# Fitting a nanobody to the helices of an HPt domain

How do you grip a surface that is partly oily and partly charged? Our target, an HPt domain-containing protein from Rhodobacterales, presents helices on which hydrophobic side chains lie beside acidic and basic ones. Covering hydrocarbon is generally favorable, but stripping water from a charge has a cost, and a binder here has to balance the two.

Here is the target: MRAENVVALRLCEQIRQDAEPIAAIYRDLGTASAEHVVSRALGELALAMAGLADRVRAHDLADLDRQLRRLQGMAGPLGMVSLAEVAGDVRVCLTRADVTAFAAVWARLLRVAERSLSADTDLLDQTI

And here is our starting nanobody: DVQLVESGGGLVQAGGSLRLSCAASGFTLDDSLMYWGRQAPGKGREWVSGILVPFDVTAYAKSVKGRFTISRDNAKNTLYLQMNNLKPEDTALYYCARRGRNDPSGLYWGQGTQVTVSS

Backbone model:
């Protein structure tokens, strides 16, 4: 039996999205070009997140700090404030070699990434 | 403090090529929408090509797609526009522009570099 209640964590989980970075892309490039750029950027972030998850599952942590820093850099231009913050928290756990905190914060990173990608995908679907 | 300095413009015959550079200072290219725009005499500004850093996702205006390529070099903090198969219609003042995520109302652009394509 897991010690952690997934339902309770989901109910308490809030994500912070800043809508302005994506809105600025639309203002600067116009709708068609902005939809192309944002859609591809979201796809690249999803692939990066999936790759990170595969590495952790395979216990390949040697390059994890660099990949988390890359993820933070991807989150910023898309306004994914919570995703960037939690990725930073995982990096802190790596620096401290805190295995228990790492497991918890990693699980939170996965949830926040899923929520952040779902929120922006829903926004793109509604702009037409 | 934020500066964008374009270079590489000049006079070229139709069908020729030029490479424009945009040297950035006061920020890094690692989290910005960067783009090239142009303004022909007596006309409004039009965007030409954009890149969303760090993804390197690019977009091009229909009039230049297939002929122009945007790229960057983070080590040199420089944005590039490779322009091939130039046409007289491409004659314009070319400028780079940047909007950073920390200043959503701020759009910065350089002074521009003149490109003149003779027929």
């Amino acid at each position: 039996m897991r010690a952690e209640n997934v339902v309770a964590l989901r109910l308490c989980e809030q994500i912070r999205q800043d809508a302005e970075p994506i809105a600025a892309i639309y203002r600067d490039l116009g709708t068609a070009s902005a939809e192309h750029v944002v859609s591809r950027a979201l796809g690249e972030l999803a692939l990066a997140m999936a790759g990170l998850a595969d590495r952790v599952r395979a216990h390949d942590l040697a390059d994890l700090d660099r990949q988390l820093r890359r993820l933070q850099g991807m989150a910023g231009p898309l306004g994914m404030v919570s995703l960037a913050e939690v990725a930073g928290d995982v990096r802190v756990c790596l620096t401290r070699a805190d295995v228990t905190a790492f497991a918890a914060v990693w699980a939170r990173l996965l949830r926040v990434a899923e929520r952040s990608l779902s929120a922006d995908t829903d926004l793109l679907d509604q702009t037409i | 403090d934020v500066q964008l300095v374009e270079s590489g413009g000049g006079l070229v015959q139709a069908g020729g090529s030029l490479r424009l550079s945009c040297a950035a200072s006061g920020f890094t290219l690692d989290d910005s929408l960067m783009y090239w725009g142009r303004q022909a005499p007596g006309k409004g500004r039009e965007w030409v090509s954009g890149i969303l850093v760090p993804f390197d996702v690019t977009a091009y205006a229909k009039s230049v797609k297939g002929r122009f390529t945007i790229s960057r070099d983070n080590a040199k903090n420089t944005l590039y526009l490779q322009m091939n198969n130039l046409k007289p219609e491409d004659t314009a003042l070319y400028y780079c522009a940047r909007r950073g995520r920390n200043d959503p109302s701020g759009l910065y652009w350089g002074q521009g570099t003149q490109v003149t394509v003779s027929s």

Every structure and every effect on binding that follows is computed, and none is measured. Numbering runs sequentially along each chain, without an antibody scheme. In each round we substitute residues of the nanobody and compare the result with the parent sequence, meaning the best design so far.

## CDR3 and the start of CDR2

We begin with P104R, and predicted affinity is essentially unaltered. The binder's Pro104, in CDR3, rests against the target's Glu20. An arginine could in principle pair with that acid, but this one only grazes it and forms no salt bridge. We keep the proline.

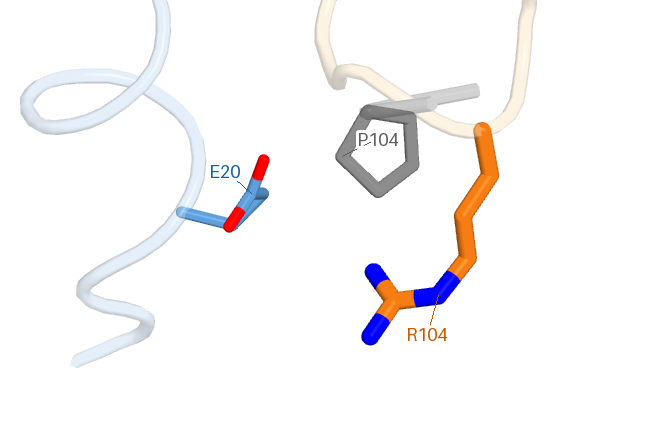
P104R beside the target's Glu20, with the old side chain in gray, the new one in orange and the target residue in blue. The close-ups each come from a single predicted structure, whose polar contacts are dashed; the description keeps to bonds found in a majority of the models.

L52Y, compared with the parent sequence, is predicted to reduce affinity sharply. Leu52, in CDR2, lies against the target's Ile25 and Val37, hydrocarbon on hydrocarbon. The tyrosine variant cannot be placed reliably, so we can only infer that the space is too tight or too oily for a ring bearing a hydroxyl. Leucine stays.

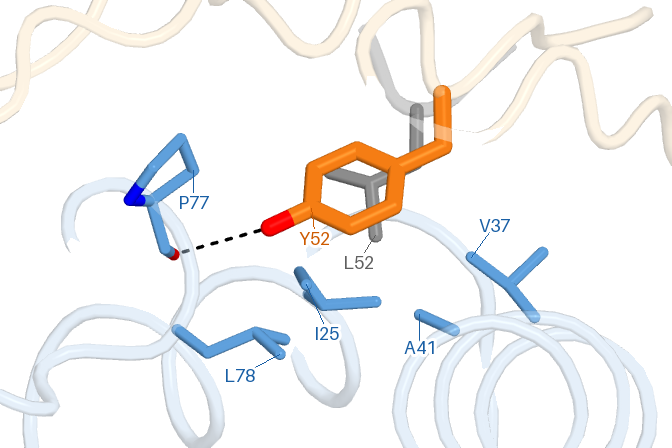
L52Y among the target's Ile25, Val37, Ala41, Pro77 and Leu78.

The R99F variant's engagement with the target is expected to fade badly. Arg99, in CDR3, touches the target's Ala24 and forms a salt bridge with Asp28, although it sits near the like charge of Arg27. Phenylalanine removes both attraction and repulsion, and no dependable complex emerges. The bridge is probably worth more than the repulsion costs, and we keep arginine.

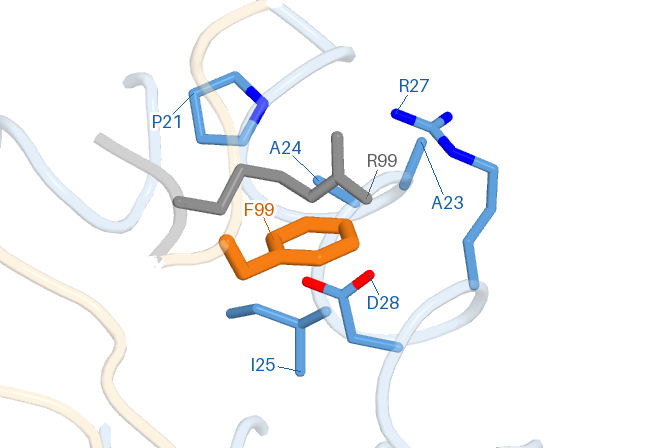
R99F, laid onto the earlier design's pose, near target residues including Ala24, Arg27 and Asp28.

With R99Q and P104G together, predicted affinity is compromised. A neutral glutamine cannot reproduce the salt bridge to the target's Asp28, and glycine may loosen the loop where proline met Glu20. The binding geometry is uncertain, and we cannot divide the blame between the substitutions. Neither goes forward.

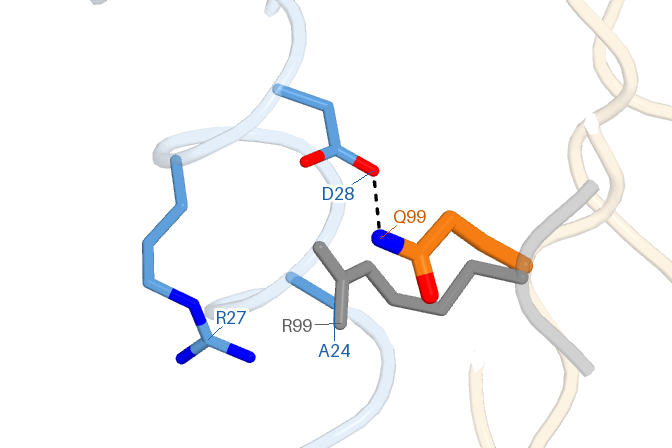
R99Q with the target's Ala24, Arg27 and Asp28.

## Along CDR2

V57I is predicted to enhance affinity over the parent sequence. The binder's Val57 contacts the target's Val37 and Arg40. Isoleucine keeps both and reaches farther along the helix, to Ala41 and Glu44. It has the same branching near the backbone with one more carbon, which seems to fill space that valine leaves open. Ile57 joins the parent sequence.

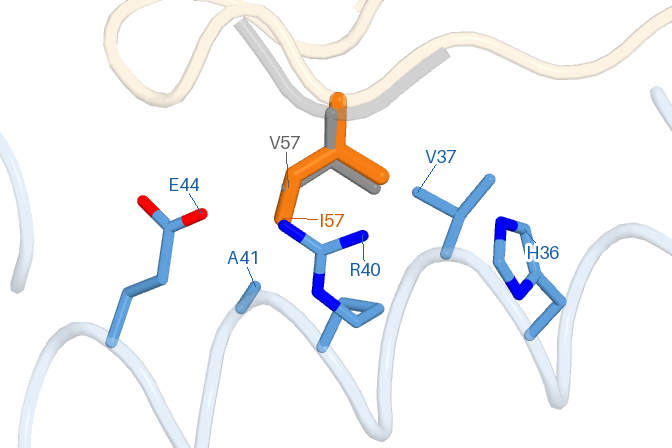
V57I beside the target's His36, Val37, Arg40, Ala41 and Glu44.

For A59N, modelled engagement falls steeply. The binder's Ala59 only brushes the target's Ser33 and Val37, but light contact need not mean spare room. The variant has no trustworthy placement, and one plausible reading is that a larger, polar amide does not fit this gap. We retain alanine.

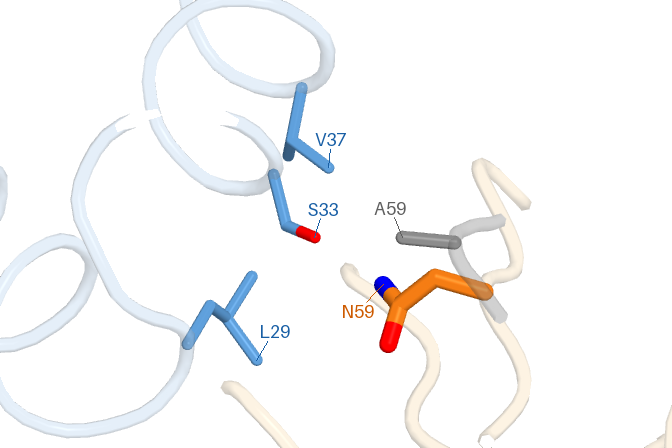
A59N near the target's Leu29, Ser33 and Val37.

With I57T, computed affinity is severely compromised. Threonine still meets the target's Val37 and Arg40 but loses Ala41 and Glu44. It is about the size of valine, with a hydroxyl in place of a methyl, so it probably suffers from both shorter reach and added polarity. Isoleucine remains.

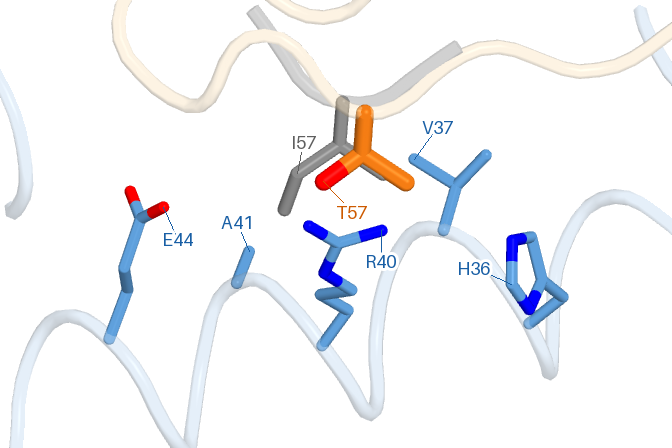
I57T with the target's His36, Val37, Arg40, Ala41 and Glu44.

I57D is predicted to reduce affinity greatly against the same parent. Aspartate touches the target's Val37 and Arg40, and even forms a salt bridge with that arginine, yet it too gives up Ala41 and Glu44. Apparently the new ion pair cannot repay the lost packing and the cost of partly burying a charge. Again we keep isoleucine.

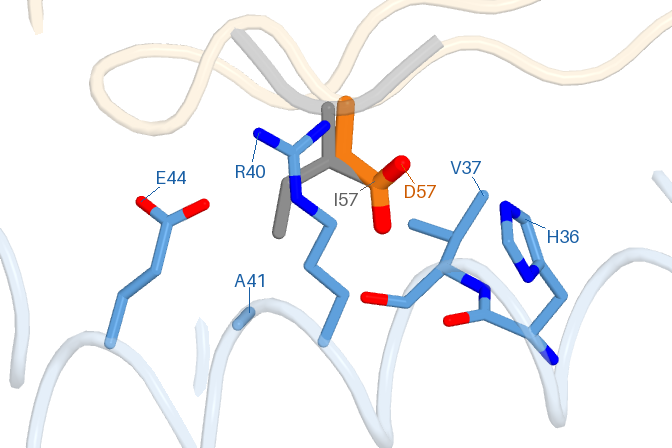
I57D alongside the target's His36, Val37, Arg40, Ala41 and Glu44.

The P54W variant's hold on the target is expected to weaken drastically. Proline and tryptophan both lie against the target's Gly73 and Met74, and the binder's neighboring Phe55 actually gains a contact with Pro77. So the contacts don't explain the loss. Perhaps proline's constrained backbone helps to shape the loop; in any case, it stays.

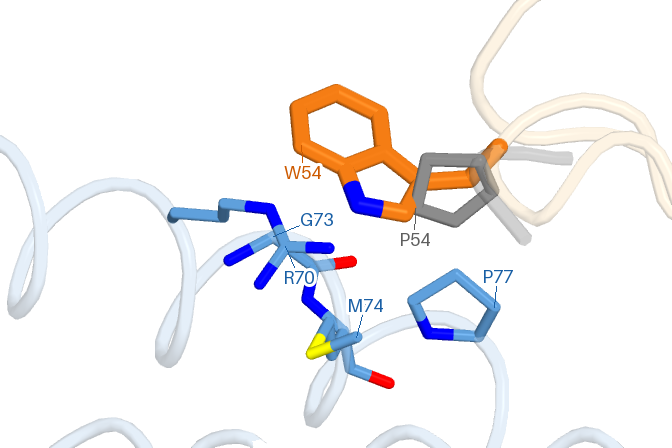
P54W near the target's Arg70, Gly73, Met74 and Pro77.

## Where CDR1 and CDR3 meet the target

With Y35K, predicted affinity is improved. Tyr35, in CDR1, leans on the target's Asp28. Lysine preserves that contact and adds a salt bridge, so the acid now has the binder's Lys35 as well as Arg99 for partners. Unlike aspartate at position 57, this charge arrives without sacrificing a contact, which may be why it helps. We carry Lys35 forward alongside Ile57.

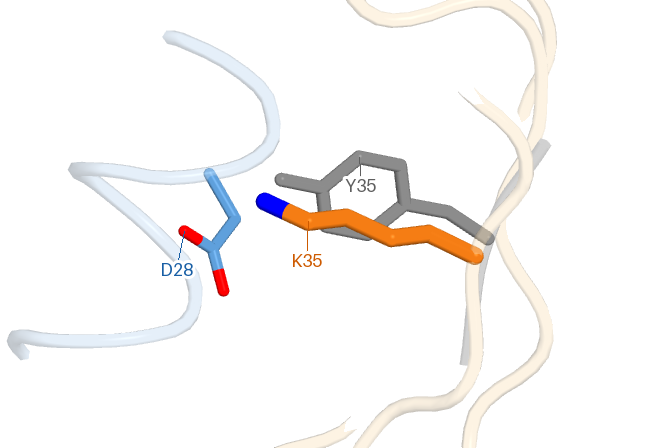
Y35K next to the target's Asp28.

R101L, compared with this new parent, is predicted to preserve affinity. Arg101, in CDR3, touches the target's Gly76 in the starting design but by now has no consistent partner. Leucine settles against the target's Pro21 and Pro77, while the binder's Pro54 loses touch with Gly73 and Met74. Gain and loss may cancel, and the parent sequence is unchanged.

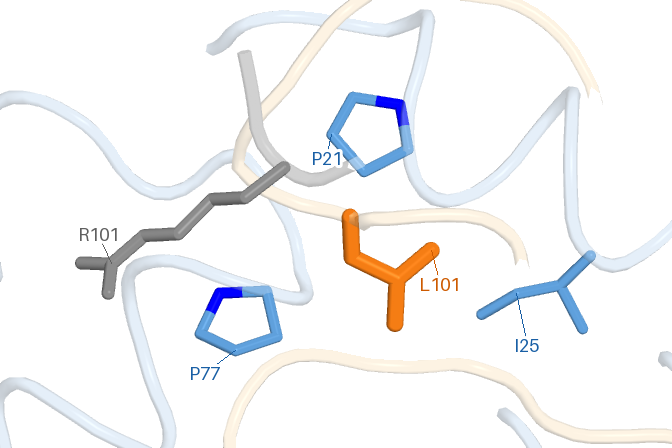
R101L with the target's Pro21, Ile25 and Pro77, the old binder laid onto the new pose.

The L33H variant's computed engagement drops a long way. Leu33, in CDR1, sits against the target's Asp28 and Leu29. With histidine there is no reliable arrangement to inspect, but a flat, polar ring is presumably a poor replacement for a branched hydrocarbon packed against another leucine. We hold on to Leu33.

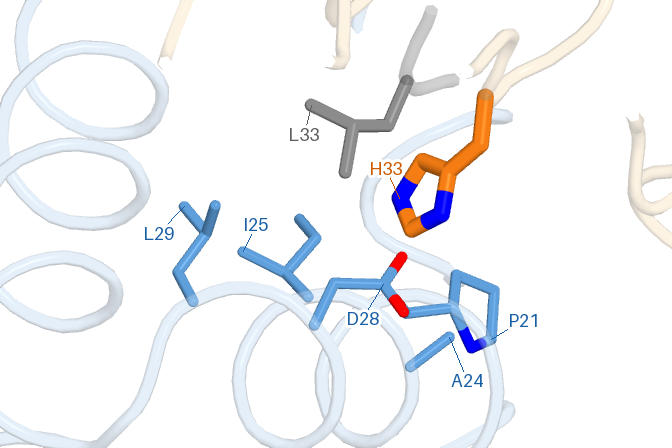
L33H among the target's Pro21, Ala24, Ile25, Asp28 and Leu29.

For S32F combined with R99K, predicted affinity is heavily compromised. Ser32, in CDR1, hardly reaches the target's Pro77, while Arg99 bridges to Asp28. Phenylalanine may crowd its surroundings, or lysine, though still positive, may lack arginine's reach and hydrogen-bonding geometry. With the complex uncertain and neither substitution tested alone, we cannot say which, and we adopt neither.

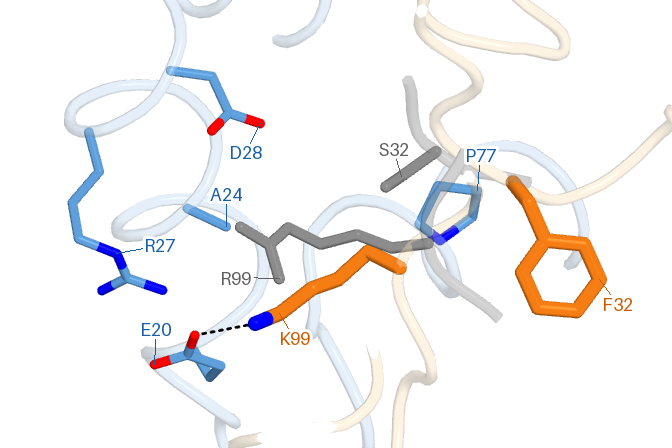
R99K and S32F with the target's Glu20, Ala24, Arg27, Asp28 and Pro77.

## Around the target's Met74 and Pro77

F55Y is predicted to leave affinity about where the parent has it. Phe55, in CDR2, nestles among the target's Ala41, Glu44, Met74 and Leu78. Tyrosine keeps those neighbors and adds a hydrogen bond to the backbone of Met74. That bond may merely replace one the hydroxyl would make with water. We stay with phenylalanine.

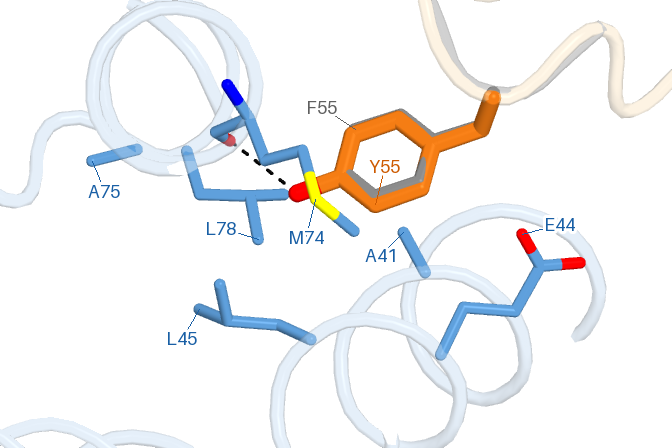
F55Y among target residues including Ala41, Glu44, Met74 and Leu78.

With V53L and R101L together, engagement is expected to intensify. Position 53, in CDR2, only skims the target's Pro77, whether as valine or leucine. Leu101 replaces an arginine lacking a steady partner and contacts the target's Pro21, Ile25 and Pro77, while the binder's Asn102 picks up Gly76. This time Pro54 keeps its contacts.

Recall that R101L alone makes little predicted difference to this same parent. Adding Leu53 therefore matters in this setting, perhaps by adjusting how the loops sit, although we don't know what it would do by itself. Both substitutions go forward.

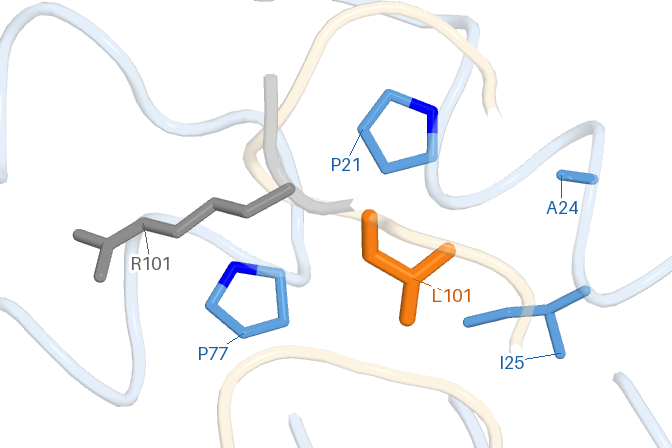
R101L with the target's Pro21, Ala24, Ile25 and Pro77, the old binder laid onto the new pose.

## The whole interface

The best design of the series carries Y35K, V53L, V57I and R101L. It is predicted to bind far better than the starting nanobody, and its interface is modelled with confidence.

Here is its sequence: DVQLVESGGGLVQAGGSLRLSCAASGFTLDDSLMKWGRQAPGKGREWVSGILLPFDITAYAKSVKGRFTISRDNAKNTLYLQMNNLKPEDTALYYCARRGLNDPSGLYWGQGTQVTVSS

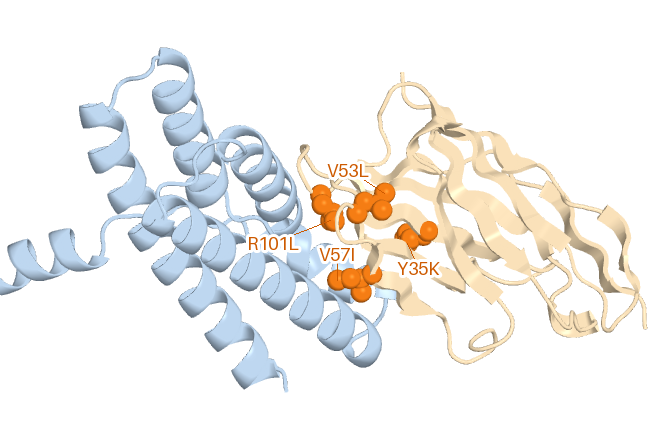
The whole final complex, with the target in pale blue, the binder in pale orange and the side chains that differ from the start as orange spheres.

So what does this target want from a binder? The predictions favor closely fitted hydrophobic side chains. The binder's Leu33 covers the target's Ile25 and Leu29, Leu52 spans Ile25 and Val37, and Ile57 lies along Val37, Arg40 and Ala41. An aromatic ring at position 55 sits by the target's Met74 and Leu78, with phenylalanine and tyrosine about equal. Leucine at 101 is favored when leucine at 53 accompanies it. The binder's Asp31, Trp47 and Asn102 also make contact, but their preferences are untested.

They also favor positive charge at the target's Asp28, supplied by lysine at binder position 35 and arginine at 99. Every variant that replaces that arginine fares worse, though only R99F tests the position alone.

As for what to avoid, the predictions argue against the polar replacements tried at binder positions 33, 57 and 59, and against bulky rings in place of Leu52 or Pro54. A new hydrogen bond or salt bridge is no guarantee of a gain. The favored designs keep the hydrophobic packing intact and add charge where it meets a partner without disturbing that fit.